# Designing a minibinder for the ribonuclease P protein component from Planctomycetaceae

Target: MTGSPNDPRRQNSSIKPFGFPSEHRIRSQQDFDAIYAAKQRAGDQNLLLFAIRNDLPQTRLGLSVSKKNGNAIKRARKKRLLREAFRLIRSQLPAGLDLIAIPRADQDGDLKGYQKSLKYLSQKLKRRLEQQSG

Starting binder: EPFDEEQFDELAYVFGMDEDDEYEVKNFKFNGYDVLIAKNKKEPIIFAFAKRPGSKKGVALIGGYKKDDDEEEFEFEKEIFEFED

Modelled complex:
């Protein structure tokens, strides 16, 4: 007899040590500036996402979480959720993009929502970028 | 060390600490627990991690406050963490 999940607080997840290798991180202001300058953005209720093509085999993530999102603890939570969302789904994202994710300040955000938004918006932006190069 | 460098790096990243920020870090034993505390030098947020020695599993508290015209709002979030291997 398998264990019973009769408690909605029962958790089968915890934050696990896992690599978020530096090759998936956008760290320099020069890279952020280049992405913003390309002016390729798309948004939904959870995120505003900017994108540019990179010459790398993997997609990289940078975050911009402004003080409009609340106090430092709320901003750290959004950073944590966005990084985890990206990590969990990055194999499902188009390759070769540099992404800046900007969470909407008026939304609390959650892991599933950020996952869906990252997938949808990145695919939309990848297609737009392909049309421009073509 | 109660938390080694690899453990600290992994916790710092996944819990939302920015690698560009400076932190005051304490890594010590207290009341039979391994304790790692990282206080952001620029913002009023503190990350605290506790586990039993040798345990892969522990608790994180992320606490912060904002003063607004002599009012204090302190809040925290609690999470479970578990190292692999």
């Amino acid at each position: 007899m398998t264990g019973s999940p009769n408690d909605p607080r029962r958790q089968n997840s915890s934050i696990k040590p896992f690599g978020f290798p530096s090759e998936h991180r956008i760290r320099s202001q020069q890279d952020f500036d280049a992405i913003y300058a390309a002016k390729q953005r798309a948004g939904d209720q959870n995120l505003l996402l900017f994108a540019i093509r990179n010459d790398l085999p993997q997609t990289r993530l940078g975050l911009s979480v402004s003080k409009k999102n609340g106090n430092a603890i709320k901003r750290a939570r959004k950073k944590r959720l966005l990084r985890e969302a990206f990590r969990l789904i990055r194999s499902q994202l188009p390759a070769g993009l540099d992404l800046i994710a900007i969470p909407r300040a008026d939304q609390d955000g959650d892991l599933k929502g950020y996952q869906k938004s990252l997938k949808y918006l990145s695919q939309k932006l990848k297609r737009r970028l392909e049309q421009q190069s073509g | 060390e109660p938390f080694d460098e690899e453990q600290f790096d992994e916790l710092a990243y996944v819990f939302g600490m920015d690698e560009d920020d400076e932190y005051e870090v304490k890594n010590f034993k207290f009341n039979g627990y391994d304790v790692l505390i990282a206080k952001n030098k620029k913002e009023p947020i503190i990350f605290a991690f506790a586990k039993r020695p040798g345990s892969k599993k522990g608790v994180a508290l992320i606490g912060g406050y904002k003063k607004d015209d002599d009012e204090e709002e302190f809040e925290f979030e609690k999470e479970i963490f578990e190292f692999e291997d």

Every structure and outcome here comes from computed predictions, not from measurement.

## Glu10 to Gln and Glu77 to Met

Is this pair of changes predicted to match, exceed or fall short of the starting binder, the first incumbent? It falls short. The binder's Glu10 rests on target Pro17, while Glu77 lies against target Ile73 and forms a salt bridge with Arg80. The variant has no reliable pose, so its contacts are unknown. Losing two negative charges opposite a basic surface may be the cause.

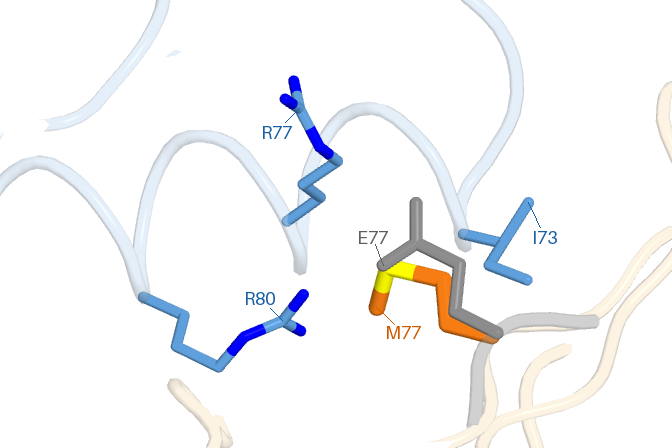
Glu77 to Met, laid onto the earlier pose near target Ile73, Arg77 and Arg80, with the old side chain gray, the new one orange and target residues blue. Throughout, dashed lines are the polar contacts of just the one model drawn; the discussion ignores those that don't recur across predictions.

## Phe15 to Val and Ile80 to Glu

Do these changes compromise predicted binding? No, they strengthen it, and this design becomes the incumbent. In the binder's first helix, Phe15 leans on target Ile15 and Arg80; the smaller Val15 instead hydrogen-bonds to Arg80 through its backbone. Binder Glu79 also settles against that arginine. Position 80, in the fifth strand, keeps its backbone pairing with target Ile15 while adding negative charge. Either change could be responsible.

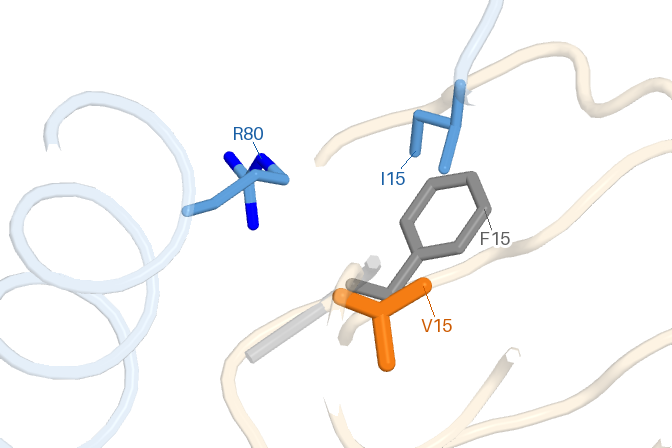
Phe15 to Val, with target Ile15 and Arg80.

## Val14 to Ile and Glu43 to Lys

Do these changes make the modelled binder stickier? No, much less sticky. In the incumbent, Val14 sits against target Ile15 and Pro17, and the loop residue Glu43 touches target Ala72 and pairs with Arg75. No dependable pose emerges for the variant. Lysine could repel Arg75 and isoleucine could crowd a snug site, but the two effects cannot be separated.

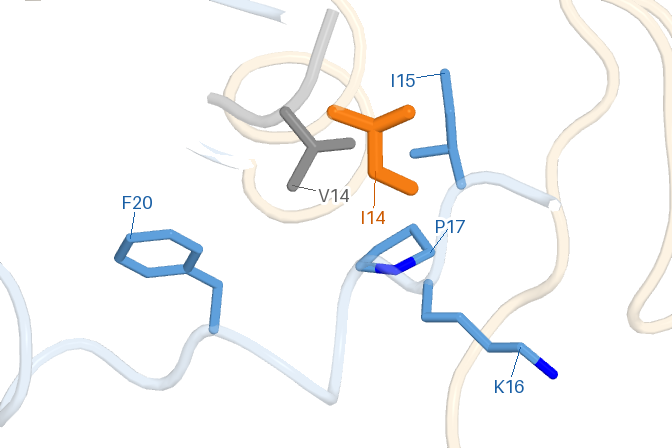
Val14 to Ile, laid onto the earlier pose near target Ile15, Lys16, Pro17 and Phe20.

## Glu19 to Asp and Lys78 to Phe

For predicted binding, is this design an upgrade or a downgrade? A downgrade. Shortening the binder's loop residue 19 moves its salt bridge from target Arg25 to Arg27, and binder Glu84 loses touch with target Lys16. Position 78, in the fifth strand, makes no lasting target contact as either residue, so the new ring gains no visible partner.

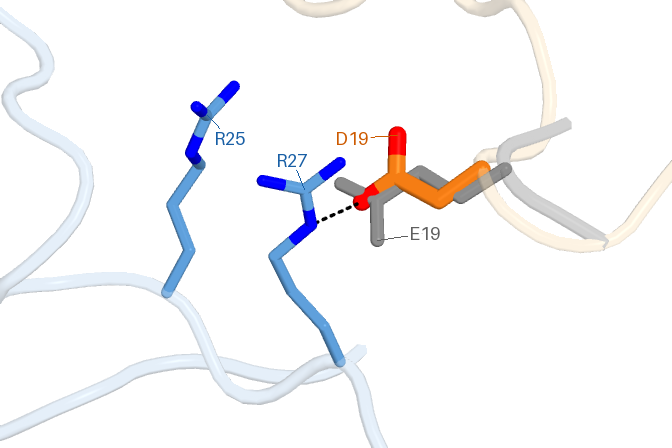
Glu19 to Asp, with target Arg25 and Arg27.

## Glu77 to Gln

Does this change make the predicted association less stable? Yes, it does. Glutamine lies against target Ile73 and still reaches Arg80, but a neutral hydrogen bond replaces the salt bridge. Binder Val15 also loses its backbone bond to that arginine. Since the two side chains are nearly the same size, the charge probably matters.

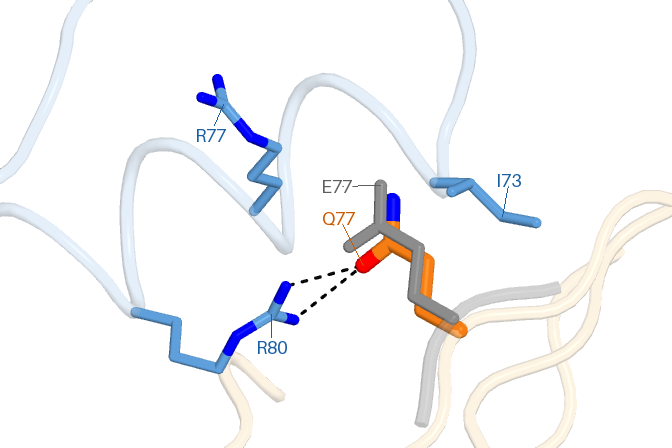
Glu77 to Gln, with target Ile73, Arg77 and Arg80.

## Asp9 to Asn and Glu10 to Phe

Do these changes weaken or strengthen predicted binding? They weaken it. In the first helix, Asp9 bridges to target Arg25 and Arg27, whereas Asn9 hydrogen-bonds to the backbone of target Phe18. Position 10 leaves target Pro17 and Phe18 for Phe20. The binder shifts: its Phe8 and Ala12 gain contacts, but Glu6, Leu11 and Val14 lose theirs. The new packing apparently cannot repay the lost salt bridges and helix contacts.

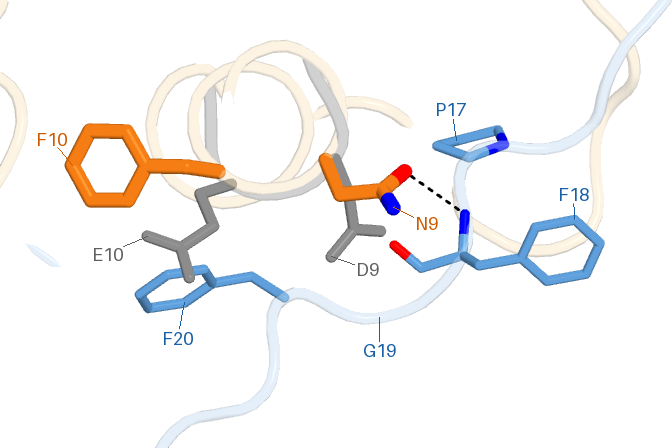
Asp9 to Asn and Glu10 to Phe, with the old binder laid onto the new pose beside target Pro17, Phe18, Gly19 and Phe20.

## Tyr13 to Phe

Is this design expected to equal, beat or trail the incumbent? It trails. Without the hydroxyl, this helix residue still nestles against target Phe20, Arg25 and Arg83, and keeps its backbone bond to Arg83. Elsewhere, binder Glu43 gains a salt bridge with target Lys67, while Glu6 and Phe83 lose target Phe18 and Glu84 loses target Lys16. The ring's own contacts do not explain the decline.

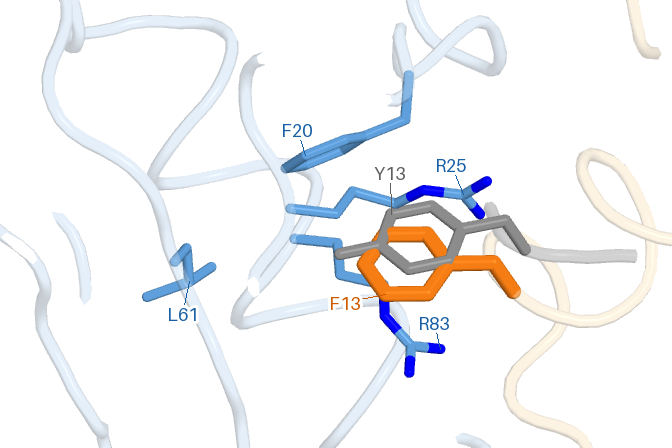
Tyr13 to Phe, with target Phe20, Arg25, Leu61 and Arg83.

## Tyr13 to Asn

Does asparagine here compromise predicted binding? Yes, severely, and the model cannot place the binder with confidence. An aromatic ring offers a broad face to target Phe20 and the flat ends of Arg25 and Arg83. A short, polar side chain probably cannot fill that space.

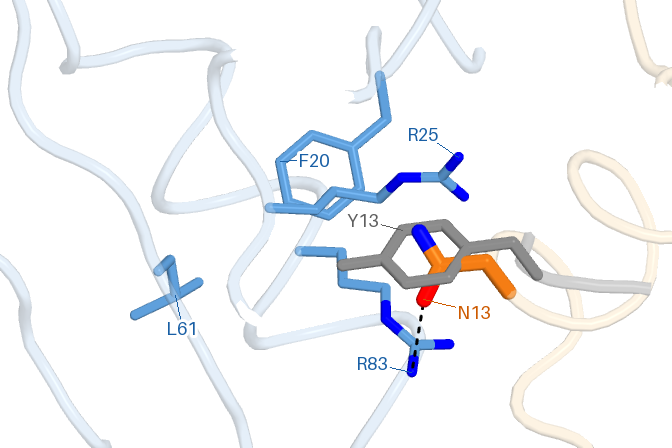
Tyr13 to Asn, with target Phe20, Arg25, Leu61 and Arg83.

## Asp9 to Trp and Glu10 to Leu

Is the binder predicted to be stickier with these changes? No, less sticky. Trp9 gives up the salt bridges to target Arg25 and Arg27 and finds no steady partner. Leu10 only grazes target Phe18 and Phe20, where glutamate sat against Pro17 and Phe18. The pose moves, costing contacts from binder Leu11 and Val14 and the backbone bond between Glu82 and target Ile15. Hydrophobic bulk seems a poor substitute for this acidic pair.

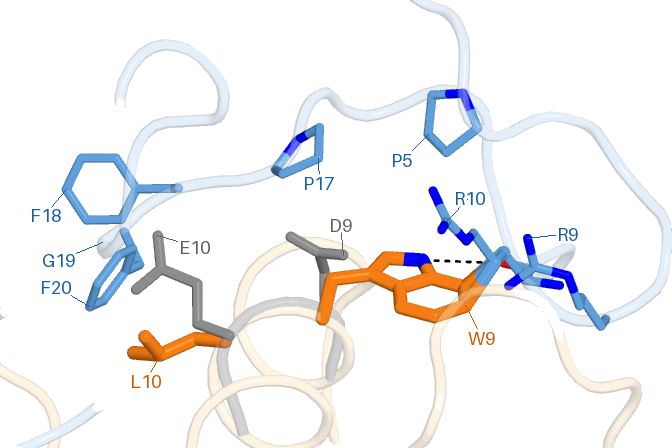
Asp9 to Trp and Glu10 to Leu, with the old binder laid onto the new pose beside target Pro5, Arg9, Arg10 and Pro17 through Phe20.

## Gly63 to Gln

Is this change a predicted upgrade or downgrade? A large upgrade, and the design becomes the incumbent. Position 63, in the fourth strand, only brushes target Ile73 before and after. Elsewhere, binder Val14 gains target Lys16, Glu75 pairs with target Lys74, and Glu43 trades its touch on target Ala72 for a salt bridge with Lys67. Glycine tends to destabilize strands, so glutamine may firm up the sheet, helping indirectly.

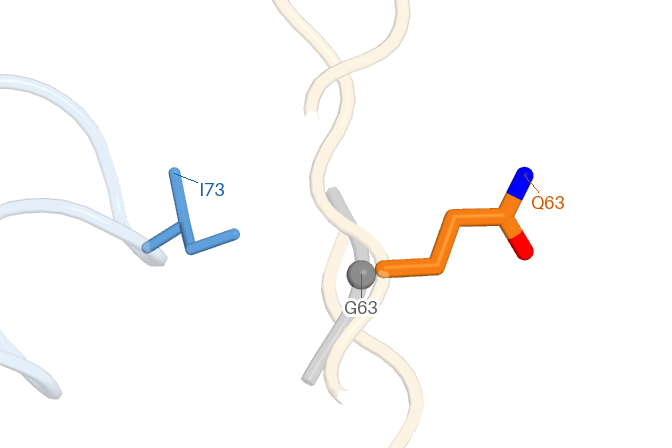
Gly63 to Gln, with target Ile73.

## Tyr13 to Phe and Ile46 to Val

Does this pair make the modelled association less stable? No, more stable, and both changes join the incumbent. Phe13 keeps tyrosine's contacts with target Phe20, Arg25 and Arg83, while position 46, in the third strand, has no regular target contact either way. Binder Glu43 regains target Ala72, and Glu84 settles on target Phe18 and Gly19. Phe13 alone fared worse earlier, so the gain may depend on Val46, the Gln63 background or both.

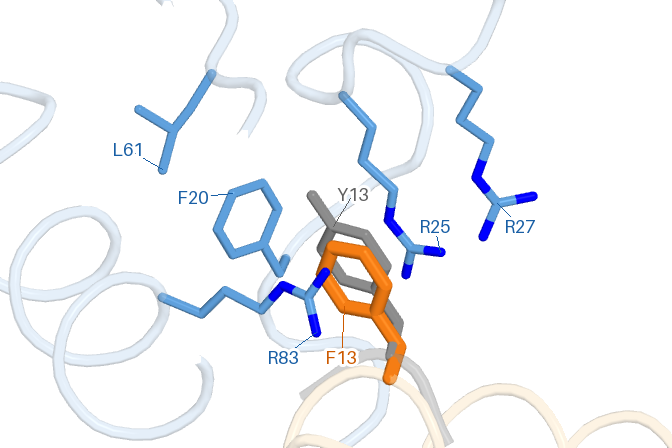
Tyr13 to Phe, with target Phe20, Arg25, Arg27, Leu61 and Arg83.

## Glu77 to Asp

Does this change weaken or strengthen computed binding? It weakens it greatly. The incumbent's Glu77 lies along target Ile73 and Arg77 and pairs with Arg80. Aspartate keeps Ile73 and the salt bridge but loses Arg77, and binder Glu84 leaves target Gly19. Charge alone seems insufficient: aspartate is one carbon shorter and generally suits strands less well.

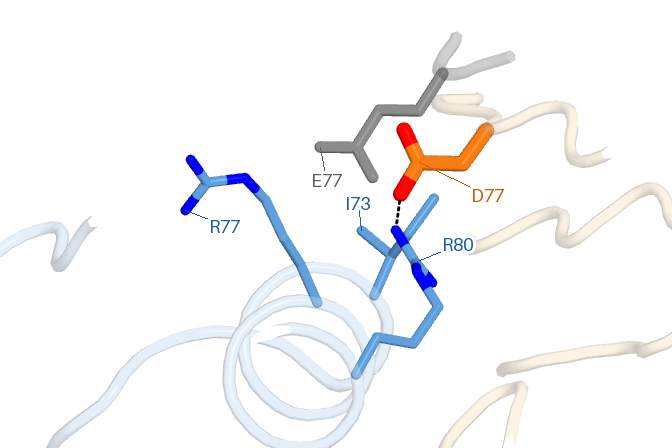
Glu77 to Asp, with target Ile73, Arg77 and Arg80.

## Phe13 to Gln

Does this design's predicted binding match, exceed or fall below the incumbent's? It falls far below. The ring that meets target Phe20, Arg25 and Arg83 is gone, and no trustworthy pose remains. Glutamine is longer than asparagine yet also fares badly, suggesting that this site needs a ring rather than a polar amide.

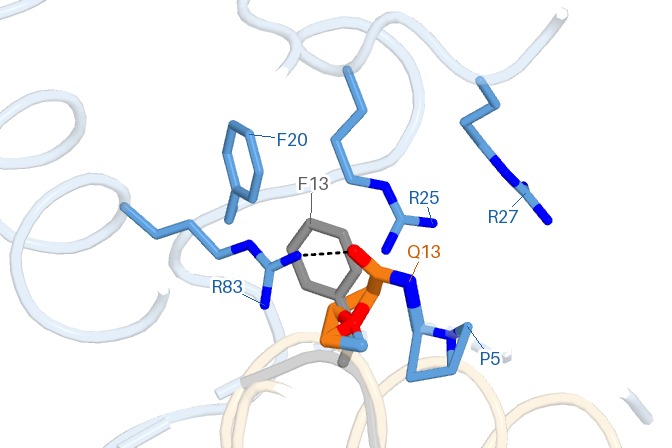
Phe13 to Gln, with target Pro5, Phe20, Arg25, Arg27 and Arg83.

## Gln7 to Glu and Glu77 to Asp

Do these changes compromise modelled binding? Yes, badly. In the first helix, Gln7 skims target Phe18, and Glu7 holds no contact. Asp77 stays with target Arg80 but leaves Ile73 and Arg77. Binder Glu10 loses its bond to target Phe18's backbone, and Phe81 and Glu84 lose target Pro17. Asp77 is costly by itself, so the part Glu7 plays is unclear.

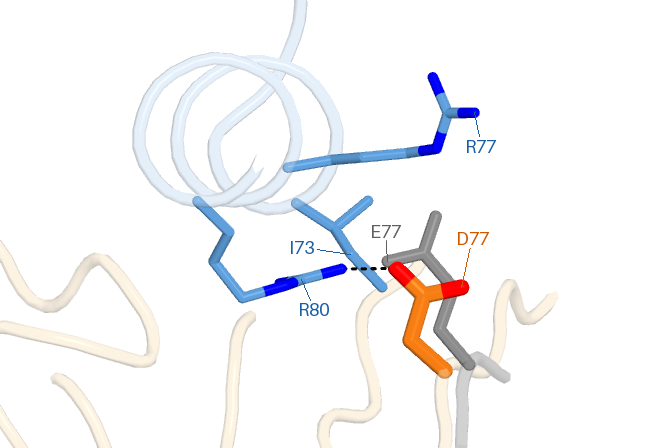
Glu77 to Asp, with target Ile73, Arg77 and Arg80.

## Glu6 to Leu and Val14 to Arg

Do these changes make the binder stickier in the prediction? No, far less sticky. Position 6 moves from target Phe18 to Phe20. Val14 fits against target Ile15, Lys16 and Pro17, but Arg14 merely grazes target Arg80. The binder shifts, and its Glu10 loses target Pro17, the Phe18 backbone bond and the Arg25 salt bridge. A long cation plausibly misfits this compact site amid basic residues, though Leu6 may contribute.

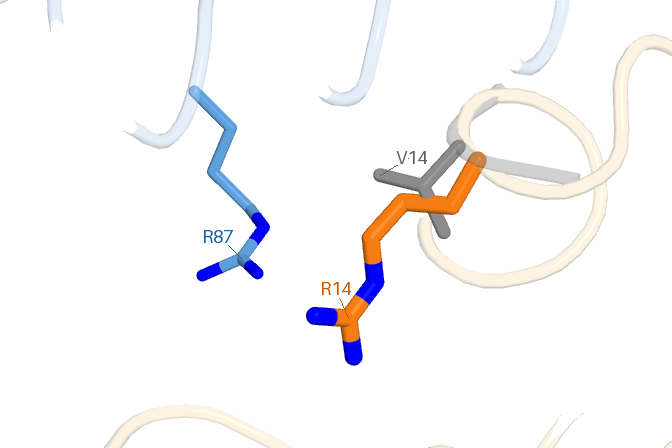
Val14 to Arg, with the old binder laid onto the new pose beside target Arg87.

## Met17 to Ala and Glu77 to Asp

For expected binding, is this pair an upgrade or a downgrade? A steep downgrade. The binder's loop residue Met17 lightly touches target Lys79 and Arg83; Ala17 meets target Phe18 and bonds to Arg83 through its backbone. Asp77 keeps target Ile73 and Arg80 but loses Arg77. Binder Glu19 gains a salt bridge with target Arg25, while Val14, Val15 and Glu43 each shed a contact. Any benefit from alanine fails to offset the shortened acid.

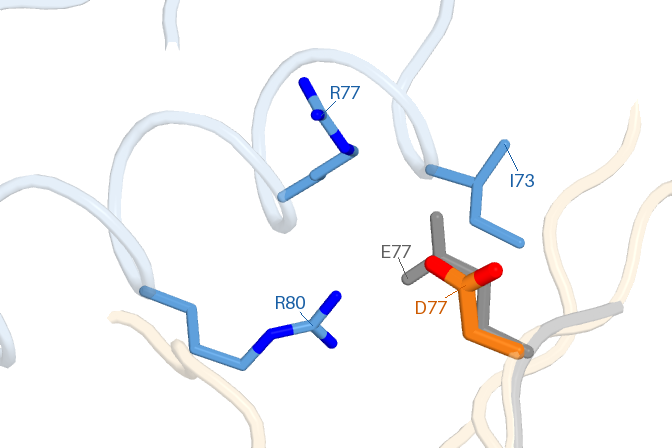
Glu77 to Asp, with the old binder laid onto the new pose beside target Ile73, Arg77 and Arg80.

## Lys42 to Asn and Glu77 to Asp

Do these changes make the predicted association less stable? Yes, much less stable. The binder's loop position 42 has no consistent target contact as either residue. Asp77 now bridges to both target Arg77 and Arg80 but leaves Ile73. Binder Asp9 gains a salt bridge with target Arg25, while Glu10 loses its bond to target Phe18, and Val14 and Val15 lose packing. Extra salt bridges apparently do not make up for the poorer fit.

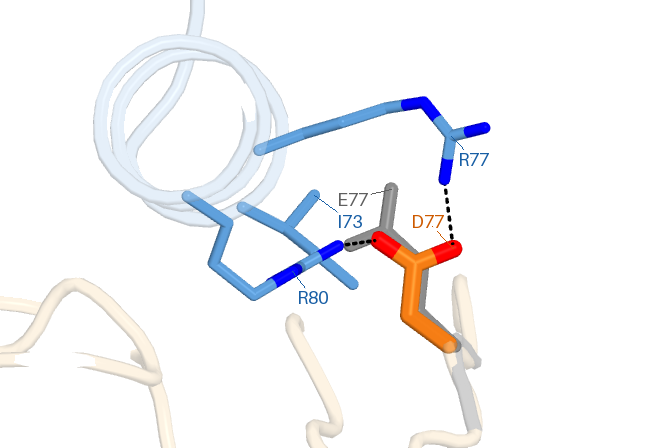
Glu77 to Asp, with the old binder laid onto the new pose beside target Ile73, Arg77 and Arg80.

## What the target wants from a binder

The best design carries Tyr13 to Phe, Phe15 to Val, Ile46 to Val, Gly63 to Gln and Ile80 to Glu. It is predicted to bind far better than the starting binder, with a confidently modelled interface.

Final binder: EPFDEEQFDELAFVVGMDEDDEYEVKNFKFNGYDVLIAKNKKEPIVFAFAKRPGSKKGVALIQGYKKDDDEEEFEFEKEEFEFED

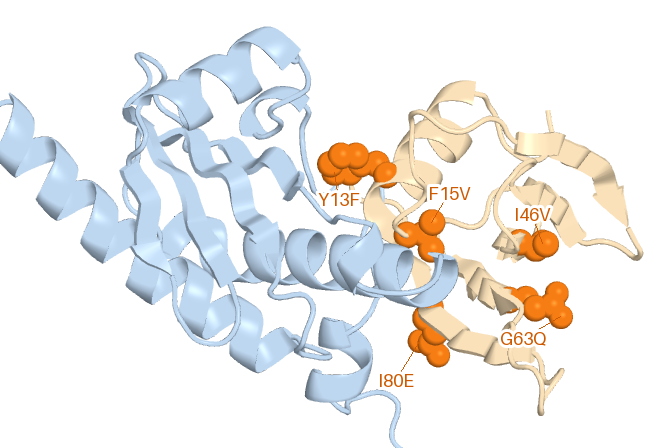
The whole final complex, with the target pale blue, the binder pale orange and side chains that differ from the start as orange spheres.

The predictions favor an acidic binder with well-fitted nonpolar patches. Its first helix needs an aromatic ring at 13 for target Phe20, Arg25 and Arg83, and keeps compact valines at 14 and 15 against target Ile15. Binder Ile45, Phe47 and Ile62 cover target Ala72, Ile73 and Ala76. Binder residues 80, 82 and 84 pair their backbones with target Ile15 and Pro17, with Phe81 and Phe83 packing alongside. Glutamine is favored over glycine at 63, probably for supporting the sheet.

Around those patches, binder Glu10, Asp18, Glu19, Glu43, Glu79 and Glu82 meet the target's arginines and lysines. Position 77, facing target Arg80, appears to need both the charge and the length of glutamate.

The predictions argue against amides at 13 and against shortening or neutralizing Glu77. On the less certain evidence of paired changes, they also discourage replacing the acids at 9 and 10, or placing positive charge at 14 or 43.